The starting design is a nanobody modelled against a phosphonate metabolism protein from Alphaproteobacteria. It lies along a helical stretch of the target, with its CDR3 loop against a neighbouring strand. All structures and binding outcomes here come from computation, not experiment.

Target sequence: MVQFPDFPANDAQPEPAWPRFAIYFAPEPGSPLAEFGANWLGRDCATGVERAQARVPGLSPDRLSAITASARNYGFHATLKAPFHLKQDRPLEALVDAAGSFAATRTPITVQLGLRSLGGFLALMMTPPDHRVMTLAADVVQELDGFRALPSDAELSRRREAELSPQQEALLQRWGYPYVMGEFRFHVTLSSRLPDGPERDSIVAALEPLVAAVTATPSTIDAIALFRQDQPGAPFVMERRFPFGG

Starting binder: QVQLVETGGGLVQAGGSLRLSCVASGGTFRILFMGWFRQAPGKERDFVAGIIWSDGETYYQDSVKGRFTISRDNAKNTVYLQMNSLKPEDTAVYYCKATLVLLPRRSELDSVWGRGTLVTVSS

The predicted pose of the binder on its target:
């Protein structure tokens, strides 16, 4: 039997507070891009409501559901600040106020999105990359870092399951997430890892007409959104959207 | 490094025809999709037509159906857009886009854009 630690009040390490929060880009609810994302992933992250998924010729509904399951759990989004626990002395209301003040100082960014792969995952990514979005993401991480609780050893171990470069390890230690600052890549995940081959080709063939319809017009990053996860394994749901001031 | 180069743009009278070409070259790759997009002055970029490389299935914006035809030449890594019955509202810069697998090592999927070719349709 594992002995429980002695918890004197002035030596107690506070447990990470649930729920977890993240700062994402997500398209405006009801917009064509948001509707594409909800129908592809099988869930509307703004409402939490499940949706029937698009049909992919040559792919069973069960297989489509399986390869989109992780992305469905997070919702159709691009990460700006990865999921974190609030510091024990920082209330949610202060985070909401800070996110709102942050957004009020920002101007919408128009970008061209296209279908790419990132480490074998299918995603919408900028084509080409836009440094203003990299700057936005870096600013979100830096300016809201004061709300982030220090990660537990378990949280660090999970983030290290990928083999991290020395730079990524340093960023993980400093910011709690390795893919920030110069390691940041804007992406909206559409699938699990898929190796090159006929299955991925069929999925891309099904995606391209849908993606072309919603990305022909450049996409506007015009808000940040606070997402909430109530407990381990629970889906993320959009708690609040903060439009940019400009 | 893969590049897309559009040709065939120009000035044409309303009711006329043009044929655009786009060649993918540079490096080693496998094409999955090629398509045409256009941007009229003061307007946002819009989808025109696309073709799935494996089976030749085609897609068109409603406003060009029956007037425009997309086709491909697999051996030349080339997509074409035959534009018939042109109207002044078809005036735009036409951009080629490709979704392709970069070979050999990582087989990464990428989207690549051309620099565009101007089509002007006069009244």
């Amino acid at each position: 039997m594992v002995q429980f630690p002695d918890f004197p009040a002035n030596d107690a390490q506070p447990e990470p507070a649930w729920p977890r929060f993240a700062i994402y880009f997500a398209p405006e609810p009801g917009s064509p891009l948001a509707e594409f994302g909800a129908n592809w992933l099988g869930r509307d992250c703004a409402t939490g409501v499940e949706r029937a998924q698009a049909r992919v010729p040559g792919l069973s509904p069960d297989r489509l559901s399986a390869i989109t399951a992780s992305a469905r759990n997070y919702g159709f989004h691009a990460t700006l600040k990865a999921p974190f626990h609030l510091k024990q002395d920082r209330p949610l209301e202060a985070l909401v106020d800070a996110a709102g003040s942050f957004a009020a100082t920002r101007t919408p960014i128009t970008v061209q999105l296209g279908l790419r792969s990132l480490g074998g995952f299918l995603a919408l990514m900028m084509t080409p990359p836009d440094h203003r979005v990299m700057t936005l993401a870096a600013d979100v991480v830096q300016e809201l870092d004061g709300f982030r609780a220090l990660p537990s050893d378990a949280e660090l171990s999970r983030r290290r399951e990928a083999e991290l470069s020395p730079q990524q390890e340093a960023l993980l230690q400093r910011w709690g997430y390795p893919y920030v600052m110069g390691e940041f890549r804007f992406h909206v995940t559409l699938s699990s890892r898929l190796p090159d081959g006929p299955e991925r080709d069929s999925i891309v063939a099904a995606l391209e007409p849908l993606v072309a319809a919603v990305t022909a017009t450049p996409s506007t990053i015009d808000a940040i959104a606070l997402f909430r996860q109530d407990q381990p394994g629970a889906p993320f749901v959009m708690e609040r959207r903060f439009p940019f001031g400009g | 490094q893969v590049q897309l180069v559009e040709t065939g743009g120009g000035l044409v009278q309303a009711g006329g025809s043009l044929r655009l070409s786009c060649v993918a070259s540079g490096g080693t790759f496998r094409i999955l999709f090629m398509g045409w997009f256009r941007q009229a002055p003061g307007k946002e970029r819009d989808f025109v037509a696309g073709i799935i490389w494996s089976d030749g299935e085609t897609y068109y914006q409603d406003s060009v159906k029956g007037r425009f035809t997309i086709s491909r030449d697999n051996a030349k890594n080339t997509v074409y857009l035959q534009m018939n019955s042109l109207k002044p509202e078809d005036t735009a810069v036409y951009y080629c886009k490709a979704t392709l697998v970069l070979l050999p090592r990582r087989s990464e999927l990428d989207s690549v854009w051309g620099r565009g070719t101007l089509v002007t349709v006069s009244s």

Residues are numbered sequentially along each chain, without an antibody numbering scheme. The binder's CDR1, CDR2 and framework cover the target from D196 to P218, while its CDR3 reaches both that stretch and the strand from G114 to S117. Each design is compared with the parent sequence, meaning the best one so far, and every change is in the binder.

What does L32→K do in CDR1? It is expected to hurt badly. The leucine rests against the target's V204, whereas the lysine design has no reliable pose. A charged side chain is probably ill suited to this hydrophobic spot, even with the target's acidic D201 nearby.

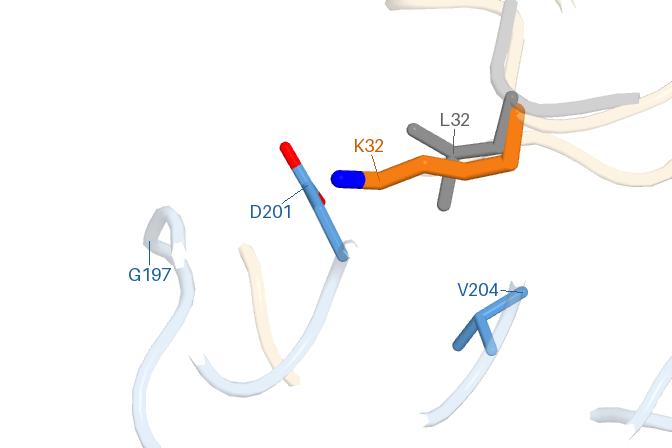
L32→K is overlaid on the parent's pose near G197, D201 and V204, with the old side chain gray, the new one orange and target residues blue. Throughout, dashed lines are the polar contacts of just the one model drawn; only those that persist from model to model count as bonds in the text.

How does D110→N in CDR3 fare? The predicted loss is large. The aspartate forms a salt bridge with the target's R116, and with asparagine the binder cannot be placed with confidence. The side chains are almost the same size, which suggests that the negative charge matters.

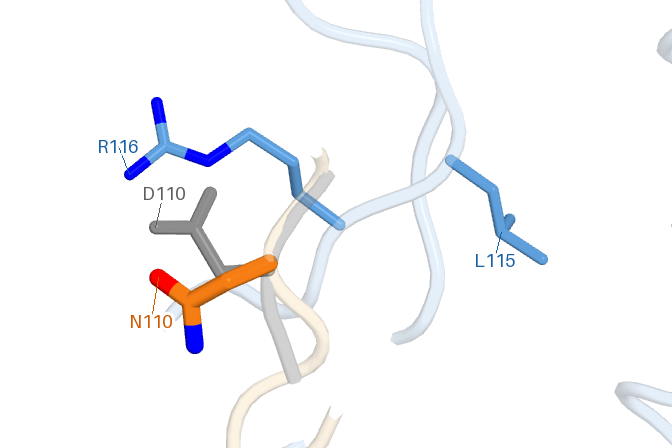
D110→N is overlaid on the parent's pose beside target L115 and R116.

What about L32→F? This is a far poorer predicted binder, again without a dependable pose. Phenylalanine keeps the position hydrophobic, so that property alone is not enough. A flat, rigid ring may not fit against the target's V204 as branched leucine does.

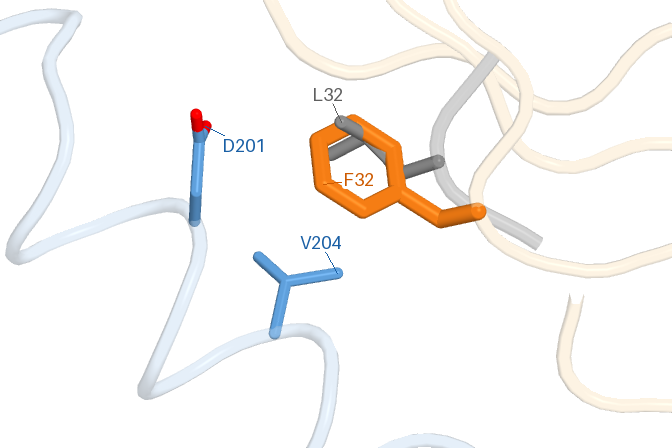
L32→F is shown with target D201 and V204.

What happens when F33→M in CDR1 accompanies Y59→N in CDR2? Together they bring a large predicted loss. Methionine keeps the phenylalanine's contact with the target's E208 and adds A205, but asparagine gives up the tyrosine's hold on P209. In the framework, R45 loses its backbone hydrogen bond to target T217, and F47 leaves A212. Removing aromatic surface may loosen the fit along the helix, though neither change can be blamed alone.

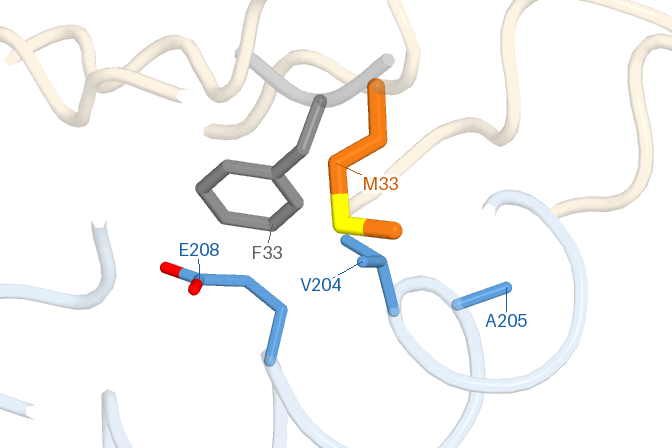
F33→M is shown with target V204, A205 and E208.

How does I52→T in CDR2 compare? It is expected to help, and it becomes the parent sequence. Isoleucine presses against the target's A205, which threonine only grazes, while the binder's F33 gains contact with P209. The smaller residue may let its neighbours settle onto the helix, so less contact at one position can be worthwhile.

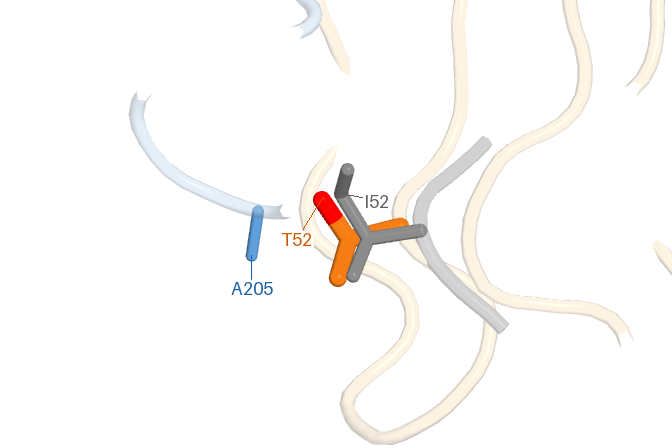
I52→T is shown beside target A205.

What comes of pairing Y59→I with D110→I? The result is a much poorer predicted binder. I59 merely brushes the target's A205 and P209, and I110 touches R116 without the salt bridge. The binder's R30 now lies near the similarly charged target R200, and framework residues E44 and R45 lose hydrogen bonds to target T217, Q112 and A216. The lost charge pair is a plausible cause, but the changes cannot be separated here.

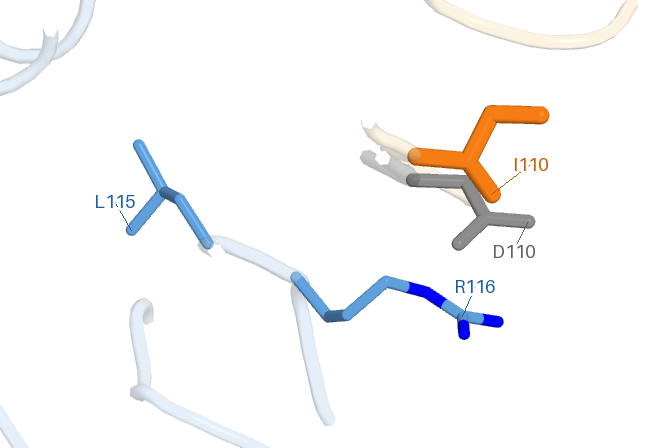
D110→I is shown with target L115 and R116.

What is the effect of V101→T in CDR3? It is expected to hurt a great deal. Both residues only skim the target's D196 and R200, and the binder's W113 loses contact with target Q112. These contacts do not explain so large an effect. Valine may support the loop's shape in a way that a polar residue of similar size cannot.

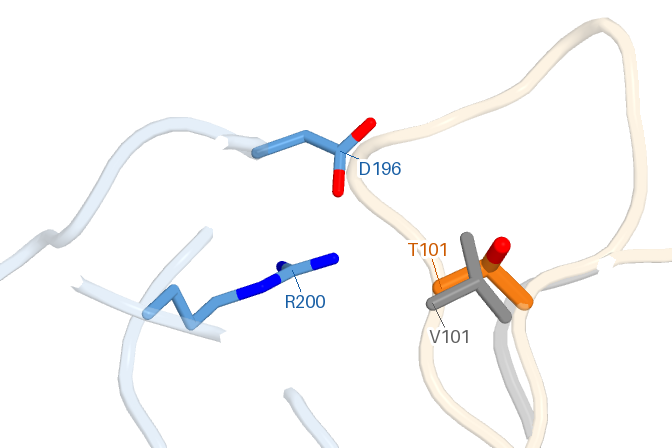
V101→T is shown near target D196 and R200.

And V101→F? Here too the predicted loss is large. The ring makes fuller contact with the target's R200, but the binder's S107 loses its backbone hydrogen bond to that residue. Binder L109 also loses its backbone pairing with target S117, and W113 parts from Q112. The added bulk seems to displace CDR3, costing more than the new contact supplies.

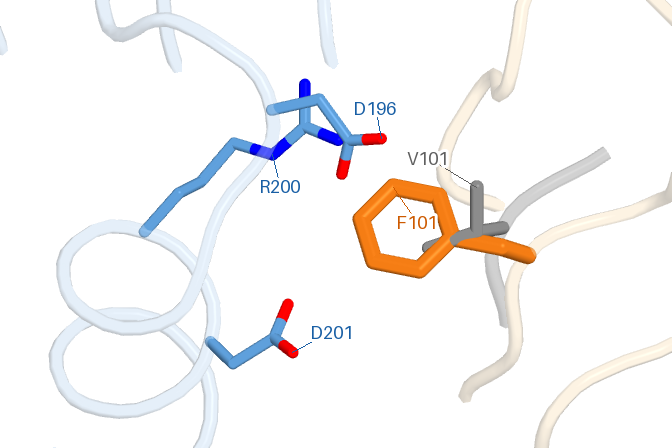
V101→F is shown with target D196, R200 and D201.

Where does S107→G in CDR3 lead? It gives a predicted gain and is carried forward. In the parent sequence, serine hydrogen-bonds to the target's R200 through its backbone, and glycine does the same. The contacts therefore leave the gain unexplained, although glycine's freedom may let the loop bend with less strain.

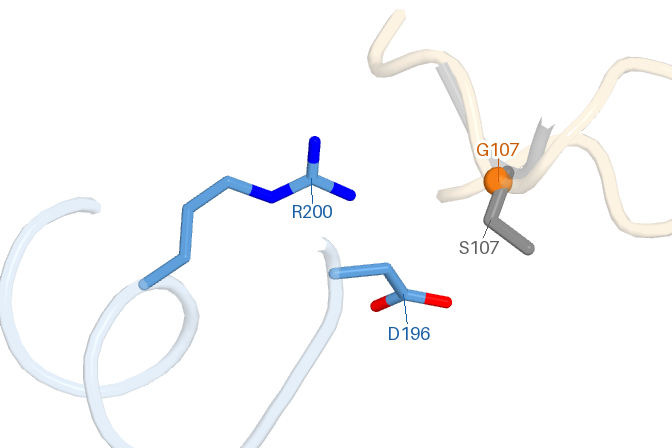
S107→G is shown with target D196 and R200.

What does Y59→G do on its own? It makes a poorer predicted binder. Glycine has no lasting contact with the target, and P209 loses the binder's F33 as well as the tyrosine. New contacts from binder E108 to target S117 and G119 do not make up for this. Aromatic rings stack well against proline, which may be why tyrosine suits this position.

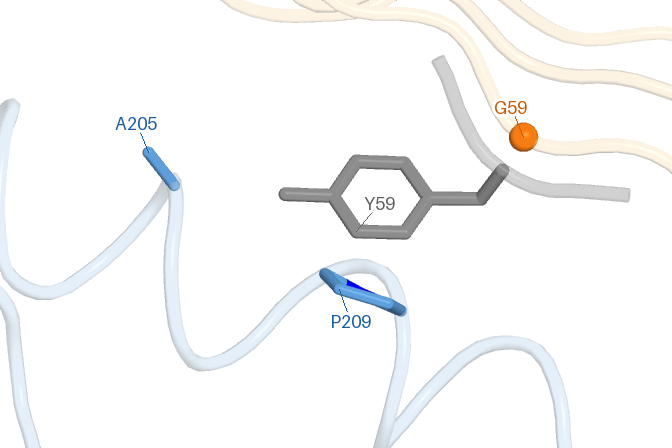
Y59→G is shown with target A205 and P209.

How do L102→I and S111→F work together in CDR3? The pair is a better predicted binder and becomes the parent sequence. Neither residue at 102 steadily touches the target. At 111, serine touches the target's G114 and hydrogen-bonds to the backbone of L115, whereas phenylalanine spreads across L113, G114, R116 and T127. The salt bridge from binder K97 to target E208 disappears. Glycine leaves room on a strand for a ring to lie flat, so broader packing is a plausible explanation, but a contribution from I102 cannot be excluded.

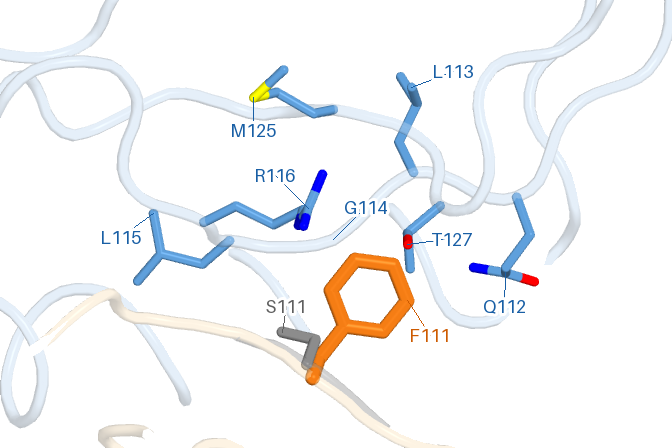
S111→F is shown with target Q112 through R116, M125 and T127.

What follows from F111→Y? A large predicted loss. The tyrosine hydrogen-bonds to the target's E208 and L115 backbone and still touches R116, but it leaves L113, G114 and T127. Binder T52 gains contact with target A205, while E44 and R45 lose hydrogen bonds to T217, Q112 and A216. Satisfying the added hydroxyl may pull the ring out of its seat and shift the framework with it.

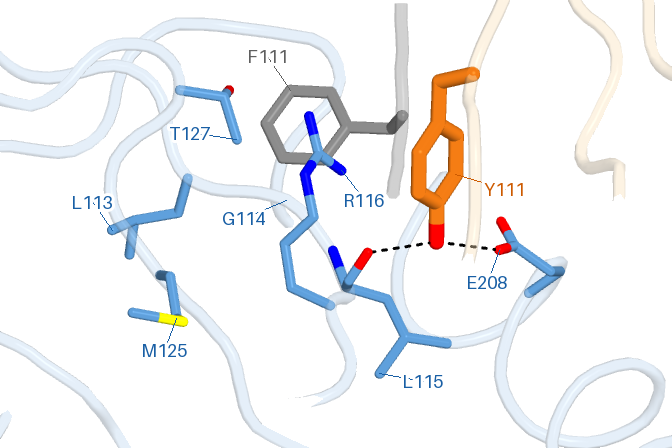
F111→Y is shown with target L113 through R116, M125, T127 and E208.

What if L32→Y is combined with F111→D? The combination is expected to hurt severely. The binder adopts a different pose, with residue 32 moving from the target's D201 and V204 to P128 and P129. D111 abandons the phenylalanine's patch and forms a salt bridge with target R185. Either change could have unsettled the original fit, and the new charge pair does not compensate.

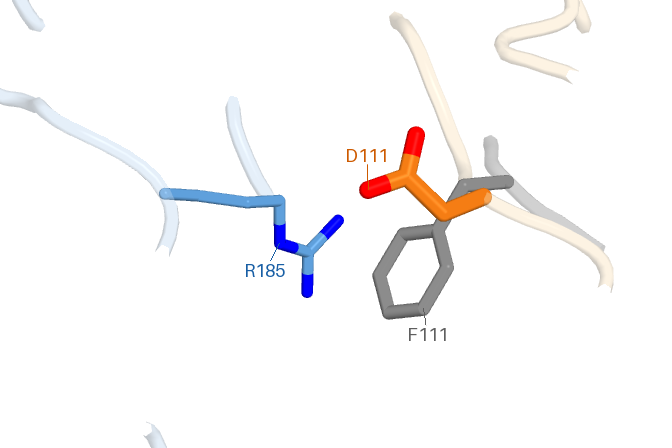
F111→D is shown beside target R185, with the parent binder overlaid on this design's pose.

How does T52→Y turn out? It is a poorer predicted binder. Where threonine makes glancing contact with the target's A205, tyrosine lies against it and hydrogen-bonds to its backbone. Binder E108 also gains contacts around target S117 to G120. However, binder F33, F47 and T99 lose their packing against P209, A212 and E208, respectively. Threonine outperforms both isoleucine and tyrosine, suggesting that bulk here props the binder away from the helix.

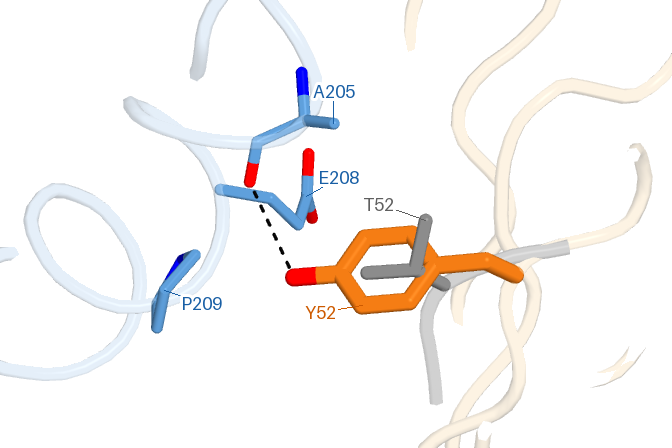
T52→Y is shown with target A205, E208 and P209.

What does L109→D do in CDR3? The predicted loss is large, and no trustworthy pose emerges. Leucine nestles among the target's L115, R116, S117 and V204, bridging strand and helix while its backbone pairs with S117. Aspartate probably puts a charge where hydrophobic packing is needed.

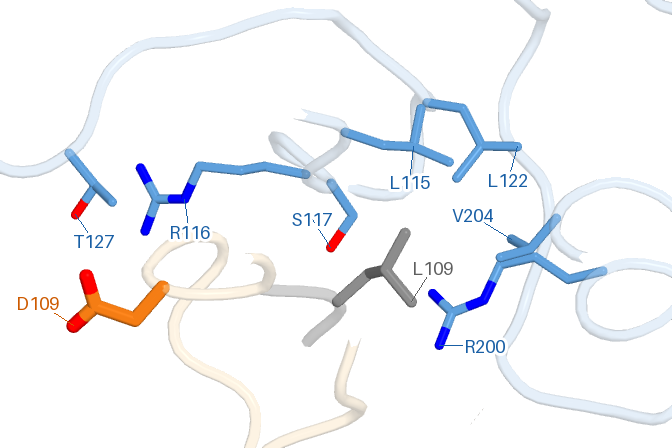
L109→D is overlaid on the parent's pose among target L115, R116, S117, L122, T127, R200 and V204.

How does D110→E compare? It is expected to hurt. Glutamate keeps the charge but loses the salt bridge to the target's R116 and finds no consistent partner. Binder K97 regains its salt bridge with target E208, and minor packing appears elsewhere, but E44 and R45 lose hydrogen bonds to T217, Q112 and A216. Together with the asparagine result, this suggests that both charge and length matter.

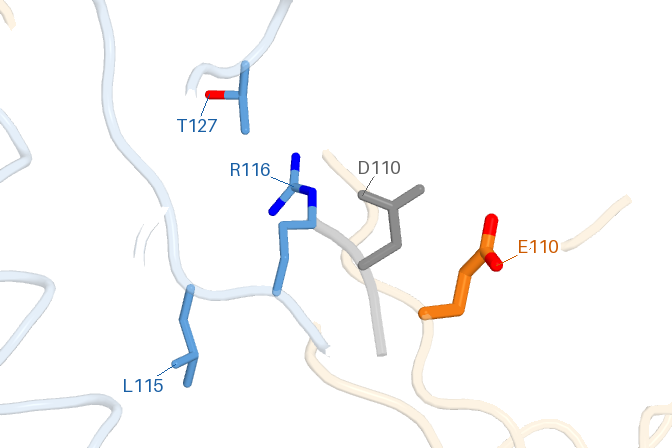
D110→E is shown with target L115, R116 and T127.

What is the result of L32→W? It is a far poorer predicted binder. Leucine touches the target's D201 and V204, but tryptophan keeps only D201. The binder's R30 loses its salt bridges to D196 and D201, and L109 loses packing against S117, although E108 gains contacts with S117 and G119. As with phenylalanine, the ring appears too bulky for this site.

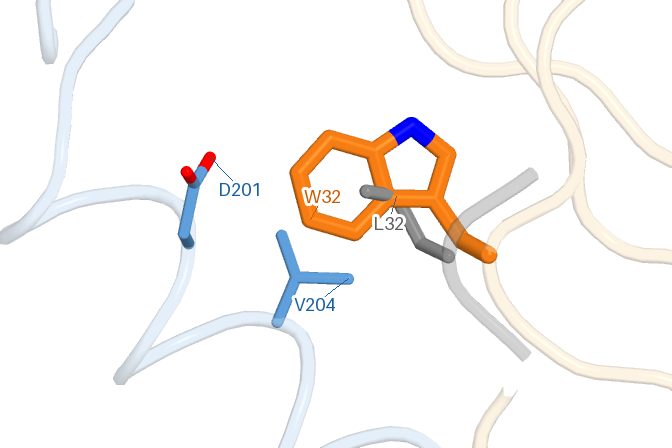
L32→W is shown with target D201 and V204.

The best design overall carries I52→T, L102→I, S107→G and S111→F. It is a far better predicted binder than the start, and its interface is modelled with confidence.

Final binder: QVQLVETGGGLVQAGGSLRLSCVASGGTFRILFMGWFRQAPGKERDFVAGITWSDGETYYQDSVKGRFTISRDNAKNTVYLQMNSLKPEDTAVYYCKATLVILPRRGELDFVWGRGTLVTVSS

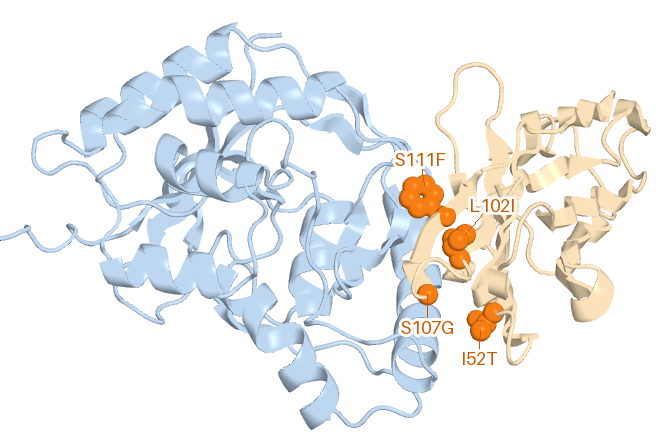
The whole final complex is shown with the target pale blue, the binder pale orange and the side chains that differ from the start as orange spheres.

Along the target's strand, the predictions favor leucine at binder position 109 to fill the space between L115 and V204, aspartate at 110 to pair with R116, and phenylalanine at 111 to cover the patch around G114. Within CDR3 they also prefer valine at 101 and glycine at 107, possibly for the loop's shape. The value of isoleucine at 102 remains unresolved.

Along the helix, they favor leucine at binder position 32 against the target's V204, tyrosine at 59 against P209, and a small residue such as threonine at 52 beside A205. The best design also keeps R30 paired with target D196 and D201, F33 and T99 against E208, and framework contacts with Q112, A212, A216 and T217, although none of these binder residues is changed on its own.

The predictions argue against rings or lysine at 32, bulk at 52, threonine or phenylalanine at 101, a negative charge at 109, a neutral or longer side chain at 110, and a hydroxyl on the ring at 111. On this target, a new local contact tends to be a poor trade when it disturbs the binder's fit across the helix and strand.